Mutating a minibinder against pantothenate synthetase

The target is bacterial pantothenate synthetase: MKIIKTKAEMRAWSLSERSIGHTIAFVPTMGYLHDGHLALVRAAKADQGSVAVSIYVNPTQFGPQEDFSSYPRDLARDAALLEKEGVDVLFTPETLYDKEDCVMVDPGPMQNALCGRFRPNHFRGVATVVLKLFNLVVPHSAFFGQKDAQQVAILKKMIADFDLPVRLRVVPIIREADGLALSSRNIYLSSEERRKAPSLYQALCHIRRTVEAGETDAVSVLNAARSQILADIDYLEAVEGGTLQPASVLQAGVLIAGAIRLGRTRLIDNMLLS

The starting minibinder is: MSIYEYRKEYKEKLLKAKSYEEFDKIAKEFEEITRKEFPKLLPLVAVFLYFAGKNRYPEKFEDELKF

Predicted starting complex, target first:
């Protein structure tokens, strides 16, 4: 595995790979890798091309109430995991933003939906760093997890609106045997909290079954499903998958997204109706 | 044999498959090995197999991954 630390070297490697007809599959991360990140890498490895992974803790997506300096970092461990996965390049820039950089990508109204209501400027930071990474890595495809559904929707919109020549690939949510979405935050759940945690997924499954049975009114269906959630609900909402605007009718293309709190732990989950 | 050695072997077999039916047989074989020897890794192997299949036989795979 090659480790690249500078913007110029990263772009030179990518252009060299493209010049000999190799495709580049890209997995952007903030590091401190877990099985969710490894699922993205494994999806990328199913392709014949080269696989690039970035590790960069992006300061522009952290709000004033978030602690950028305490974000977990272990590059040696992460590099060892990626080496075992057969990743071709690990891009670890020390600096990604130059001192005079001032232009940002604004995702517009989509950033104010769902969890974006609680994280001002977060998705502006995400869109900006991903665009920078796309211009440095020059990938043919990029892999993101459906667990971060708002991020996926915003990045799909950015690619479409700016005509970016990048195919966005979405990795489905990886779940434990009881349906709990895989997350690094699951280790903080007490035994009682861990027993209650799958209730969000159970509520999403109930919504899907109710829609399959012919009930499509979002207000009534979501209200009924809330009673199955054994946690404090930050939100449970139905939105159009492409715009994140509220959906009143539950049908194909509608995203059902929820966020709950179990003690000090916040969990998210979603389901795209098909 | 490690899961990474199996994945490398099965990736090569999957790329050489001449039909969806042959692909599906090879994929099921890798799933069965994973279920028996590495059961905790089955969801991650399923992700690999889904994308390997979607890349070659997009009409046979839905956009929603089900386990």

All structures and rankings here are computed predictions, and none has been tested by experiment.

1. L15Y changes a leucine in the binder's first helix that rests against target Gln48. The mutant ranks about level with the parent sequence (the best design so far, here the starting one) and is not kept. Tyrosine leans on the same glutamine, and binder Arg7 picks up contact with target Lys45. The site appears to have room for a ring without rewarding it.

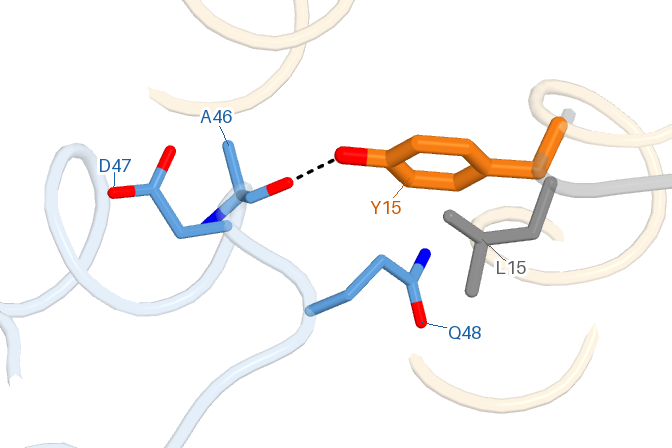
L15Y near target Ala46, Asp47 and Gln48, with the old side chain in gray, the new one in orange and target residues in blue. These views use one predicted model apiece and draw its polar contacts as dashes; only those that persist from model to model count as bonds in the text.

2. F51Y adds a hydroxyl to Phe51, which reaches from the binder's third helix to target Ala43, Phe143, Arg169, Val171 and Pro172. The calculation strongly disfavors it, and no reliable bound arrangement emerges. This largely nonpolar pocket may lack either the space or a hydrogen-bond partner for the hydroxyl.

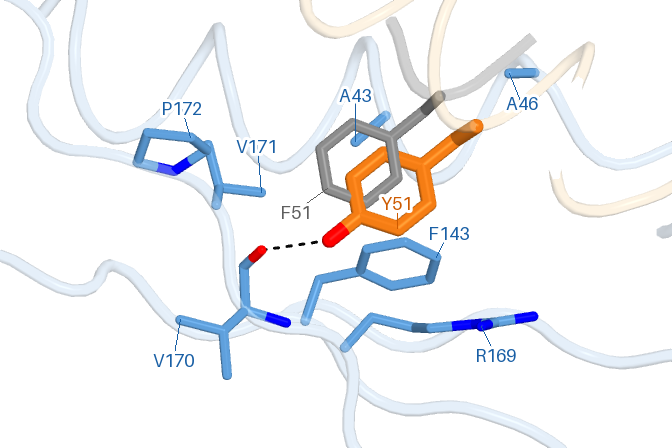
F51Y among target Ala43, Phe143, Arg169, Val171 and Pro172.

3. R7F/L15I/F48Y/F51L alters two helices. Binder Arg7 forms a salt bridge with target Glu85 and hydrogen bonds to its backbone, Phe48 lies against target Lys45 and Ala46, and Leu15 and Phe51 sit as described above. This mutant ranks far lower and cannot be placed with confidence. Losing the salt bridge or the ring at 51 could be responsible, but the effects cannot be separated.

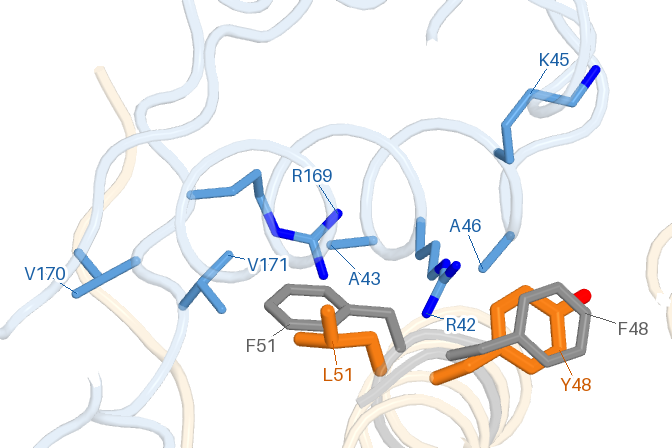
F51L and F48Y overlaid on the parent's pose, near target Arg42, Ala43, Lys45, Ala46 and Val171.

4. F51M puts a flexible, nonpolar side chain where the binder's ring meets target Ala43, Phe143 and Val171. The ranking drops steeply, again without a trustworthy model of the complex. Since tyrosine also fares badly, the pocket seems to need something both flat and fully nonpolar.

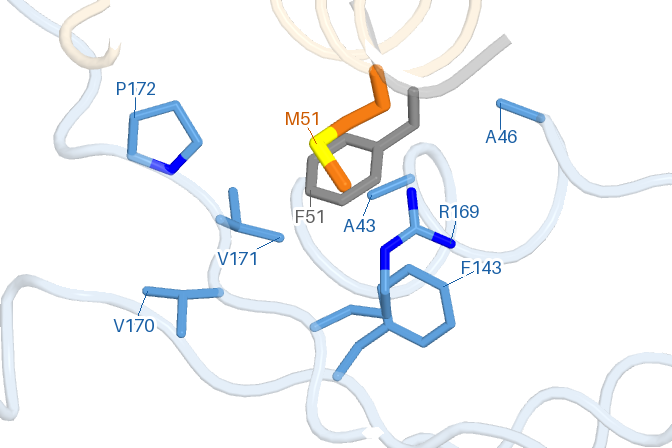
F51M with target Ala43, Phe143, Arg169, Val171 and Pro172.

5. Y4R/V47F/F48W/F51S replaces binder Tyr4, which hydrogen bonds to target Arg42 and Glu85 and touches Lys84, and Val47, which nestles against target Ala43, Val171 and Ile174. It also swaps out both phenylalanines just discussed. The combination is heavily disfavored, and its placement is uncertain. Serine could leave the Phe51 pocket empty while the larger rings crowd the helix face, though no single mutation can be blamed.

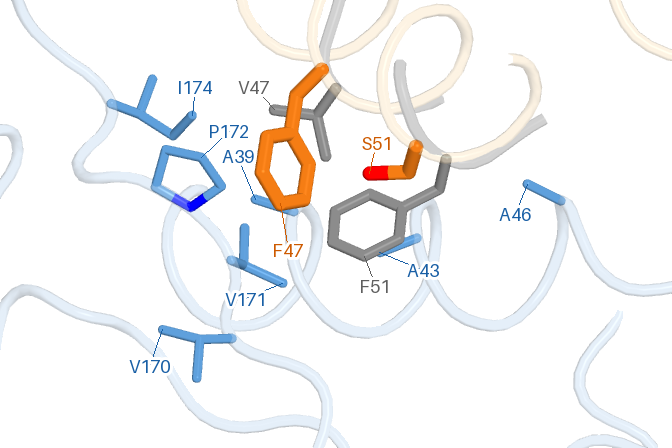
F51S and V47F overlaid on the parent's pose, near target Ala39, Ala43, Val171, Pro172 and Ile174.

6. L41E introduces a negative charge in the binder's third helix, where leucine only grazes target Arg42. The mutant ranks far higher and becomes the parent sequence. Glu41 forms a salt bridge with Arg42, so the likely explanation is that a nearly idle leucine gives way to a complementary charge. It may also ease the repulsion between that arginine and binder Arg7.

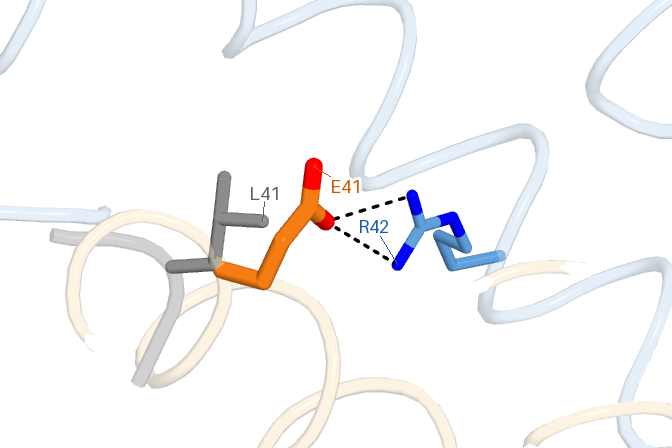
L41E beside target Arg42.

7. E37K reverses a charge in the binder's second helix, at a glutamate with no lasting target contact. The ranking hardly moves, and the parent sequence stays. Lysine finds no partner either, which suggests that charge matters little at this position.

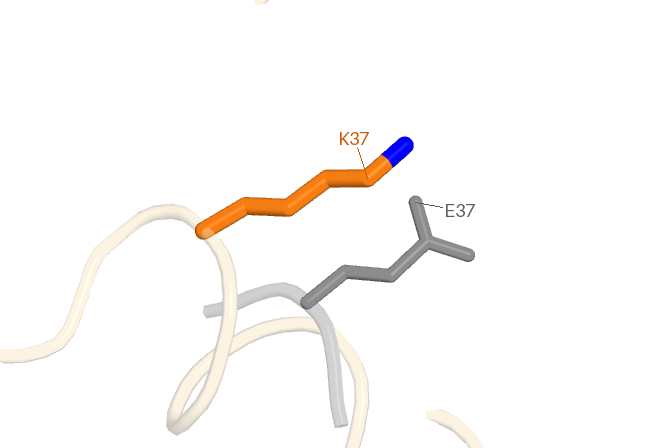
E37K, with no target residue close enough to draw.

8. L65Y lies in the binder's C-terminal tail. In the current parent's model, Leu65 touches target Gln146, Val170 and Leu272, and its backbone hydrogen bonds to target Lys156. The calculation has no real preference, so leucine is retained. Tyrosine keeps Gln146 and Val170 but loses the other contacts. Leu65 sat against target Pro172 in the starting model, so the tail's placement looks unsettled.

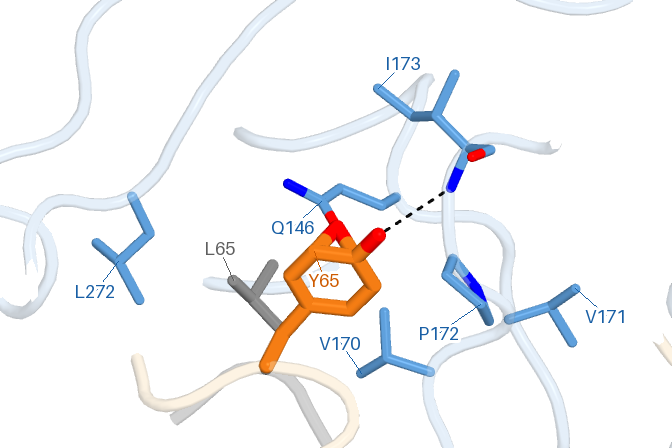
L65Y near target Gln146, Val170, Pro172 and Leu272.

9. K11F/F48Y/A52V/L65I includes binder Lys11, which hydrogen bonds to the backbone of target Lys45 and Asp47, and Ala52, which just brushes target Ala46. Phe48 covers target Lys45 and Ala46, and Leu65 has the tail contacts just described. The mutant ranks lower and is dropped. Phe11 rests on target Gln48, Tyr48 keeps the old ring's contacts and adds Arg42, and Val52 meets Ala46. Ile65 moves to target Pro172 and pairs its backbone with Ile173 and Arg175. The lost Lys11 hydrogen bonds may outweigh these gains, but that effect is not isolated here.

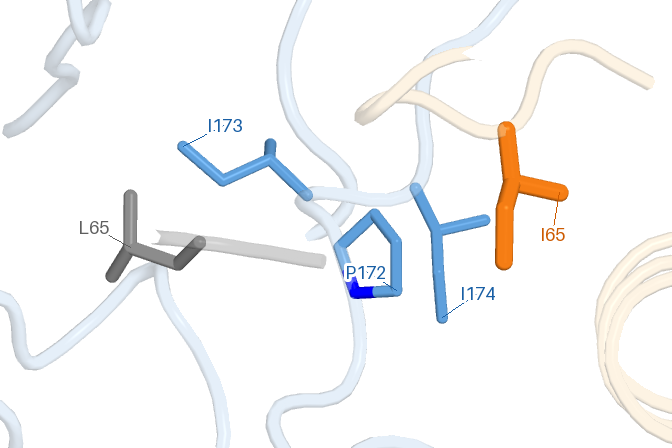
L65I near target Pro172, Ile173 and Ile174, with the old binder overlaid on the new pose.

10. Y4G/L15F/F51L/F67Q changes binder Tyr4 (against target Lys84 and Glu85), Leu15 (against Gln48), Phe51 (in its pocket) and the terminal Phe67 (against target Val152, Ala153, Lys156 and Gly241). It falls far below the parent sequence, with no dependable docking. That fits the earlier replacements of Phe51, although glycine could also destabilize the first helix.

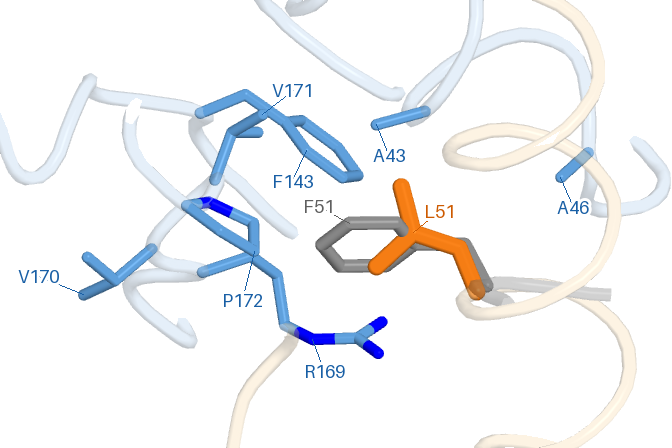
F51L overlaid on the parent's pose, among target Ala43, Phe143, Arg169 and Val171.

11. K11N shortens and neutralizes the binder lysine that reaches the backbone of target Lys45 and Asp47, close to the positive charge of Lys45. The calculation disfavors the mutation. Asn11 hydrogen bonds to target Gln48 instead, and binder Asn55 gains bonds to target Ala46 and Asp47, but binder Phe48 and Phe51 lose touch with target Lys45 and Phe143, respectively. Lysine's reach to the backbone seems to be worth more than relief from the neighboring charge.

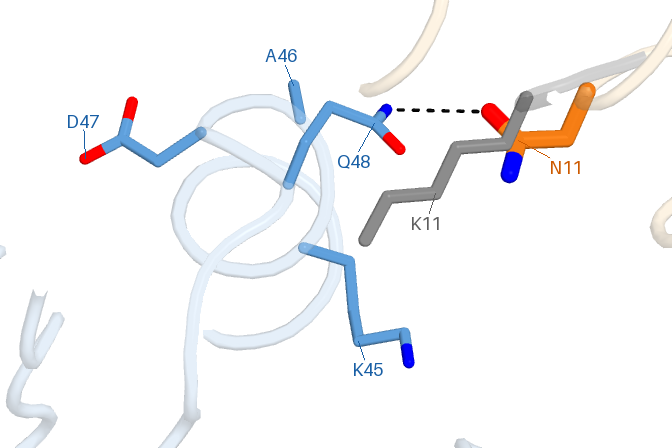
K11N beside target Lys45, Ala46, Asp47 and Gln48.

12. F67M replaces the binder's terminal ring, modelled against target Val152, Ala153, Lys156 and Gly241. The result is essentially a tie, and phenylalanine stays. Methionine makes no persistent contact, so this placement of the tail probably contributes little.

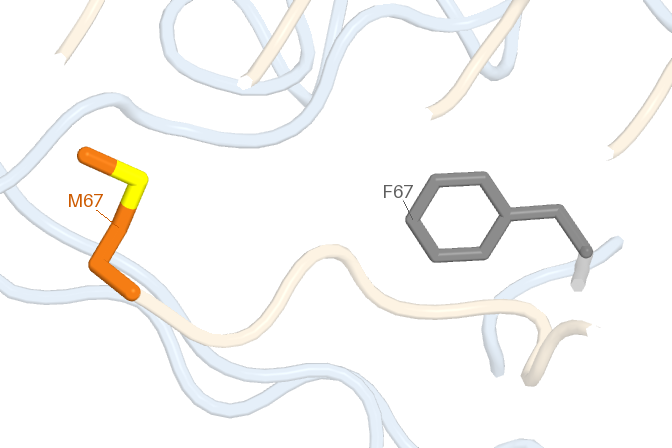
F67M with the old binder overlaid on the new pose and no target residue close enough to draw.

13. Y20F/Y50W/A52M/F61I changes binder Tyr20 in the second helix, Tyr50 in the third and Phe61 in the tail, none of which steadily touches the target, along with Ala52 at the edge of target Ala46. The mutant is favored and takes over as the parent sequence. Trp50 reaches target Pro172 and Met52 packs against Ala46, while Phe20 and Ile61 make no stable contact. Binder Leu44 gains contact with target Asp35, and Asn55 hydrogen bonds to target Asp47 and the Ala46 backbone. Wider nonpolar coverage on either side of Phe51 is a plausible cause, but the credit belongs to the whole set.

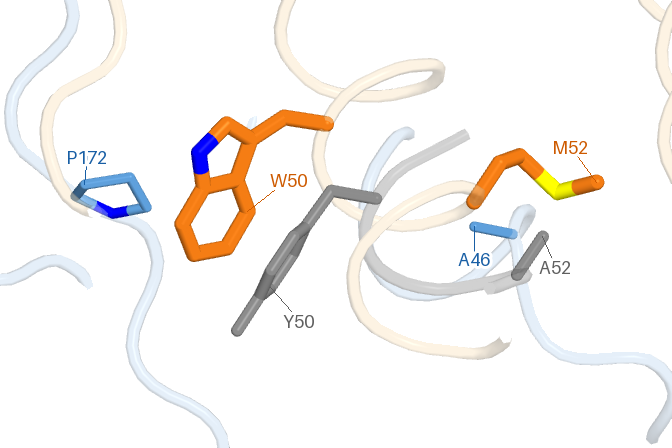
Y50W and A52M with target Pro172 and Ala46.

14. F48I exchanges the binder ring lying over target Lys45 and Ala46 for a branched aliphatic side chain. It ranks much lower. Ile48 touches only target Arg42, and the first helix loosens: binder Tyr4 loses contact with target Glu85, and Arg7 and Lys11 lose their hydrogen bonds to the backbone of target Glu85 and Asp47. The ring may therefore help seat the neighboring helix too.

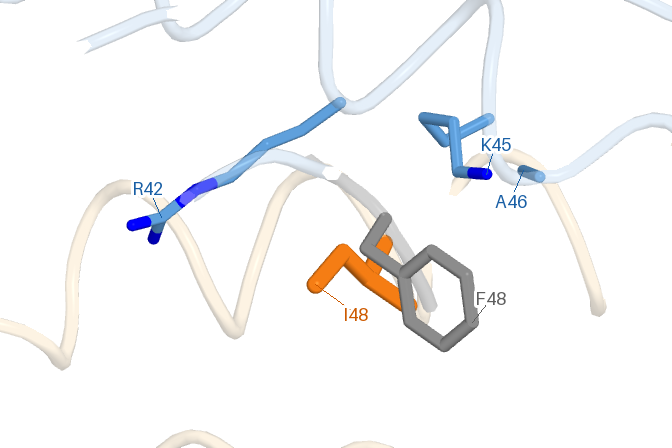
F48I near target Arg42, Lys45 and Ala46.

15. R7M/L44K/L65I/K66G replaces binder Arg7, the salt-bridge partner of target Glu85, and Leu44, which lies among target Asp35, Leu38, Ala39 and Arg42. In the tail, Leu65 now touches target Pro172 and pairs its backbone with Arg175, while Lys66 hydrogen bonds to target Tyr201. The calculation disfavors this mutant by a wide margin, and the binder shifts. Met7 keeps only target Arg42. Lys44 gains a salt bridge with Asp35 but puts its charge near Arg42. Ile65 retains only Pro172, Gly66 lets go, and binder Glu64 loses target Arg175 and Tyr201. These combined losses probably swamp the new salt bridge.

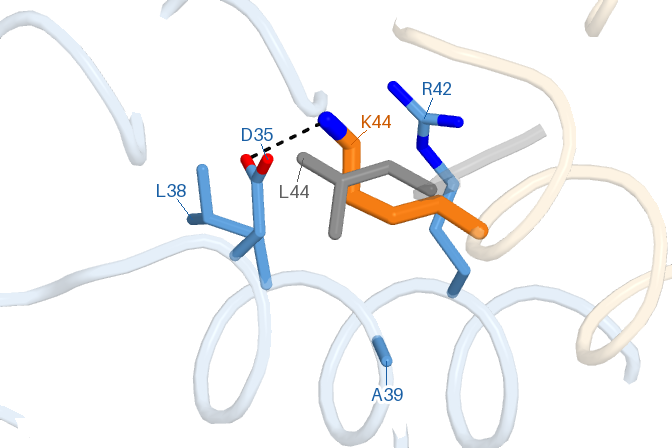
L44K among target Asp35, Leu38, Ala39 and Arg42.

16. F48M substitutes an unbranched, flexible side chain for the binder ring on target Lys45 and Ala46. The mutant lands well below the parent sequence, a large drop. Met48 scarcely reaches Ala46, binder Tyr4 and Arg7 again lose contacts with target Glu85, and Leu44 leaves target Asp35. As with isoleucine, being hydrophobic seems insufficient without a broad ring face.

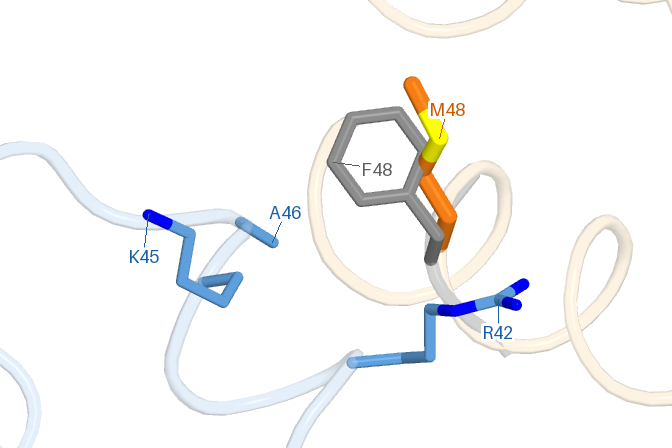
F48M near target Arg42, Lys45 and Ala46.

17. K11E reverses the charge of the binder residue that hydrogen bonds to the backbone of target Lys45 and Asp47. It ranks far lower. Glu11 only skims target Lys45 and Gln48, binder Phe48 loses Lys45, and binder Glu64 loses its salt bridge to target Arg175 and its packing on Tyr201. An acid might look attractive beside Lys45, but a carboxylate cannot donate hydrogen bonds to backbone carbonyls. Phenylalanine and asparagine miss those bonds too, consistent with a need for a long donor.

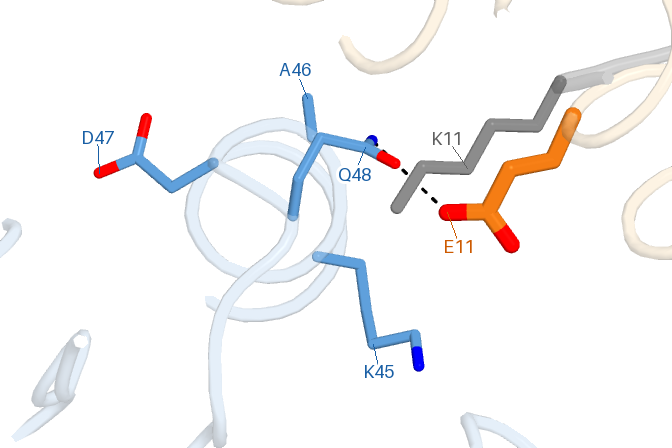
K11E beside target Lys45, Ala46, Asp47 and Gln48.

The best design is mutant 13, which carries Y20F/L41E/Y50W/A52M/F61I. It ranks far above the starting sequence, and its interface is predicted with confidence: MSIYEYRKEYKEKLLKAKSFEEFDKIAKEFEEITRKEFPKELPLVAVFLWFMGKNRYPEKIEDELKF

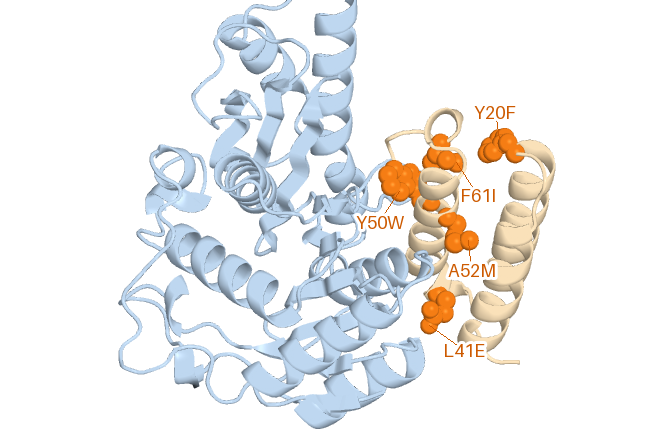
The final complex, with the target in pale blue, the binder in pale orange and side chains that differ from the start as orange spheres.

For this target, the predictions favor a nonpolar helix face with phenylalanine at binder position 51, against target Ala43, Phe143, Arg169 and Val171, and another at 48, over target Lys45 and Ala46. Binder Leu44 and Val47 continue that face, though they were only mutated in combinations. Trp50 and Met52, favored as part of a set, extend it onto target Pro172 and Ala46.

Around this core, the models prefer an acid at binder position 41 to pair with target Arg42, the clearest gain from a single mutation, and a long, positive hydrogen-bond donor at 11 for the backbone of target Lys45 and Asp47. Binder Arg7 and Tyr4 meet target Glu85 and seem worth keeping, although neither was mutated alone. Positions 15, 37, 65 and 67 tolerate the single mutations tried, and the tail's contacts with target Arg175 and Tyr201 deserve caution because its placement varies between models. The calculation argues against any tested replacement of Phe51, even tyrosine, against aliphatic side chains at 48, and against a short or acidic residue at 11.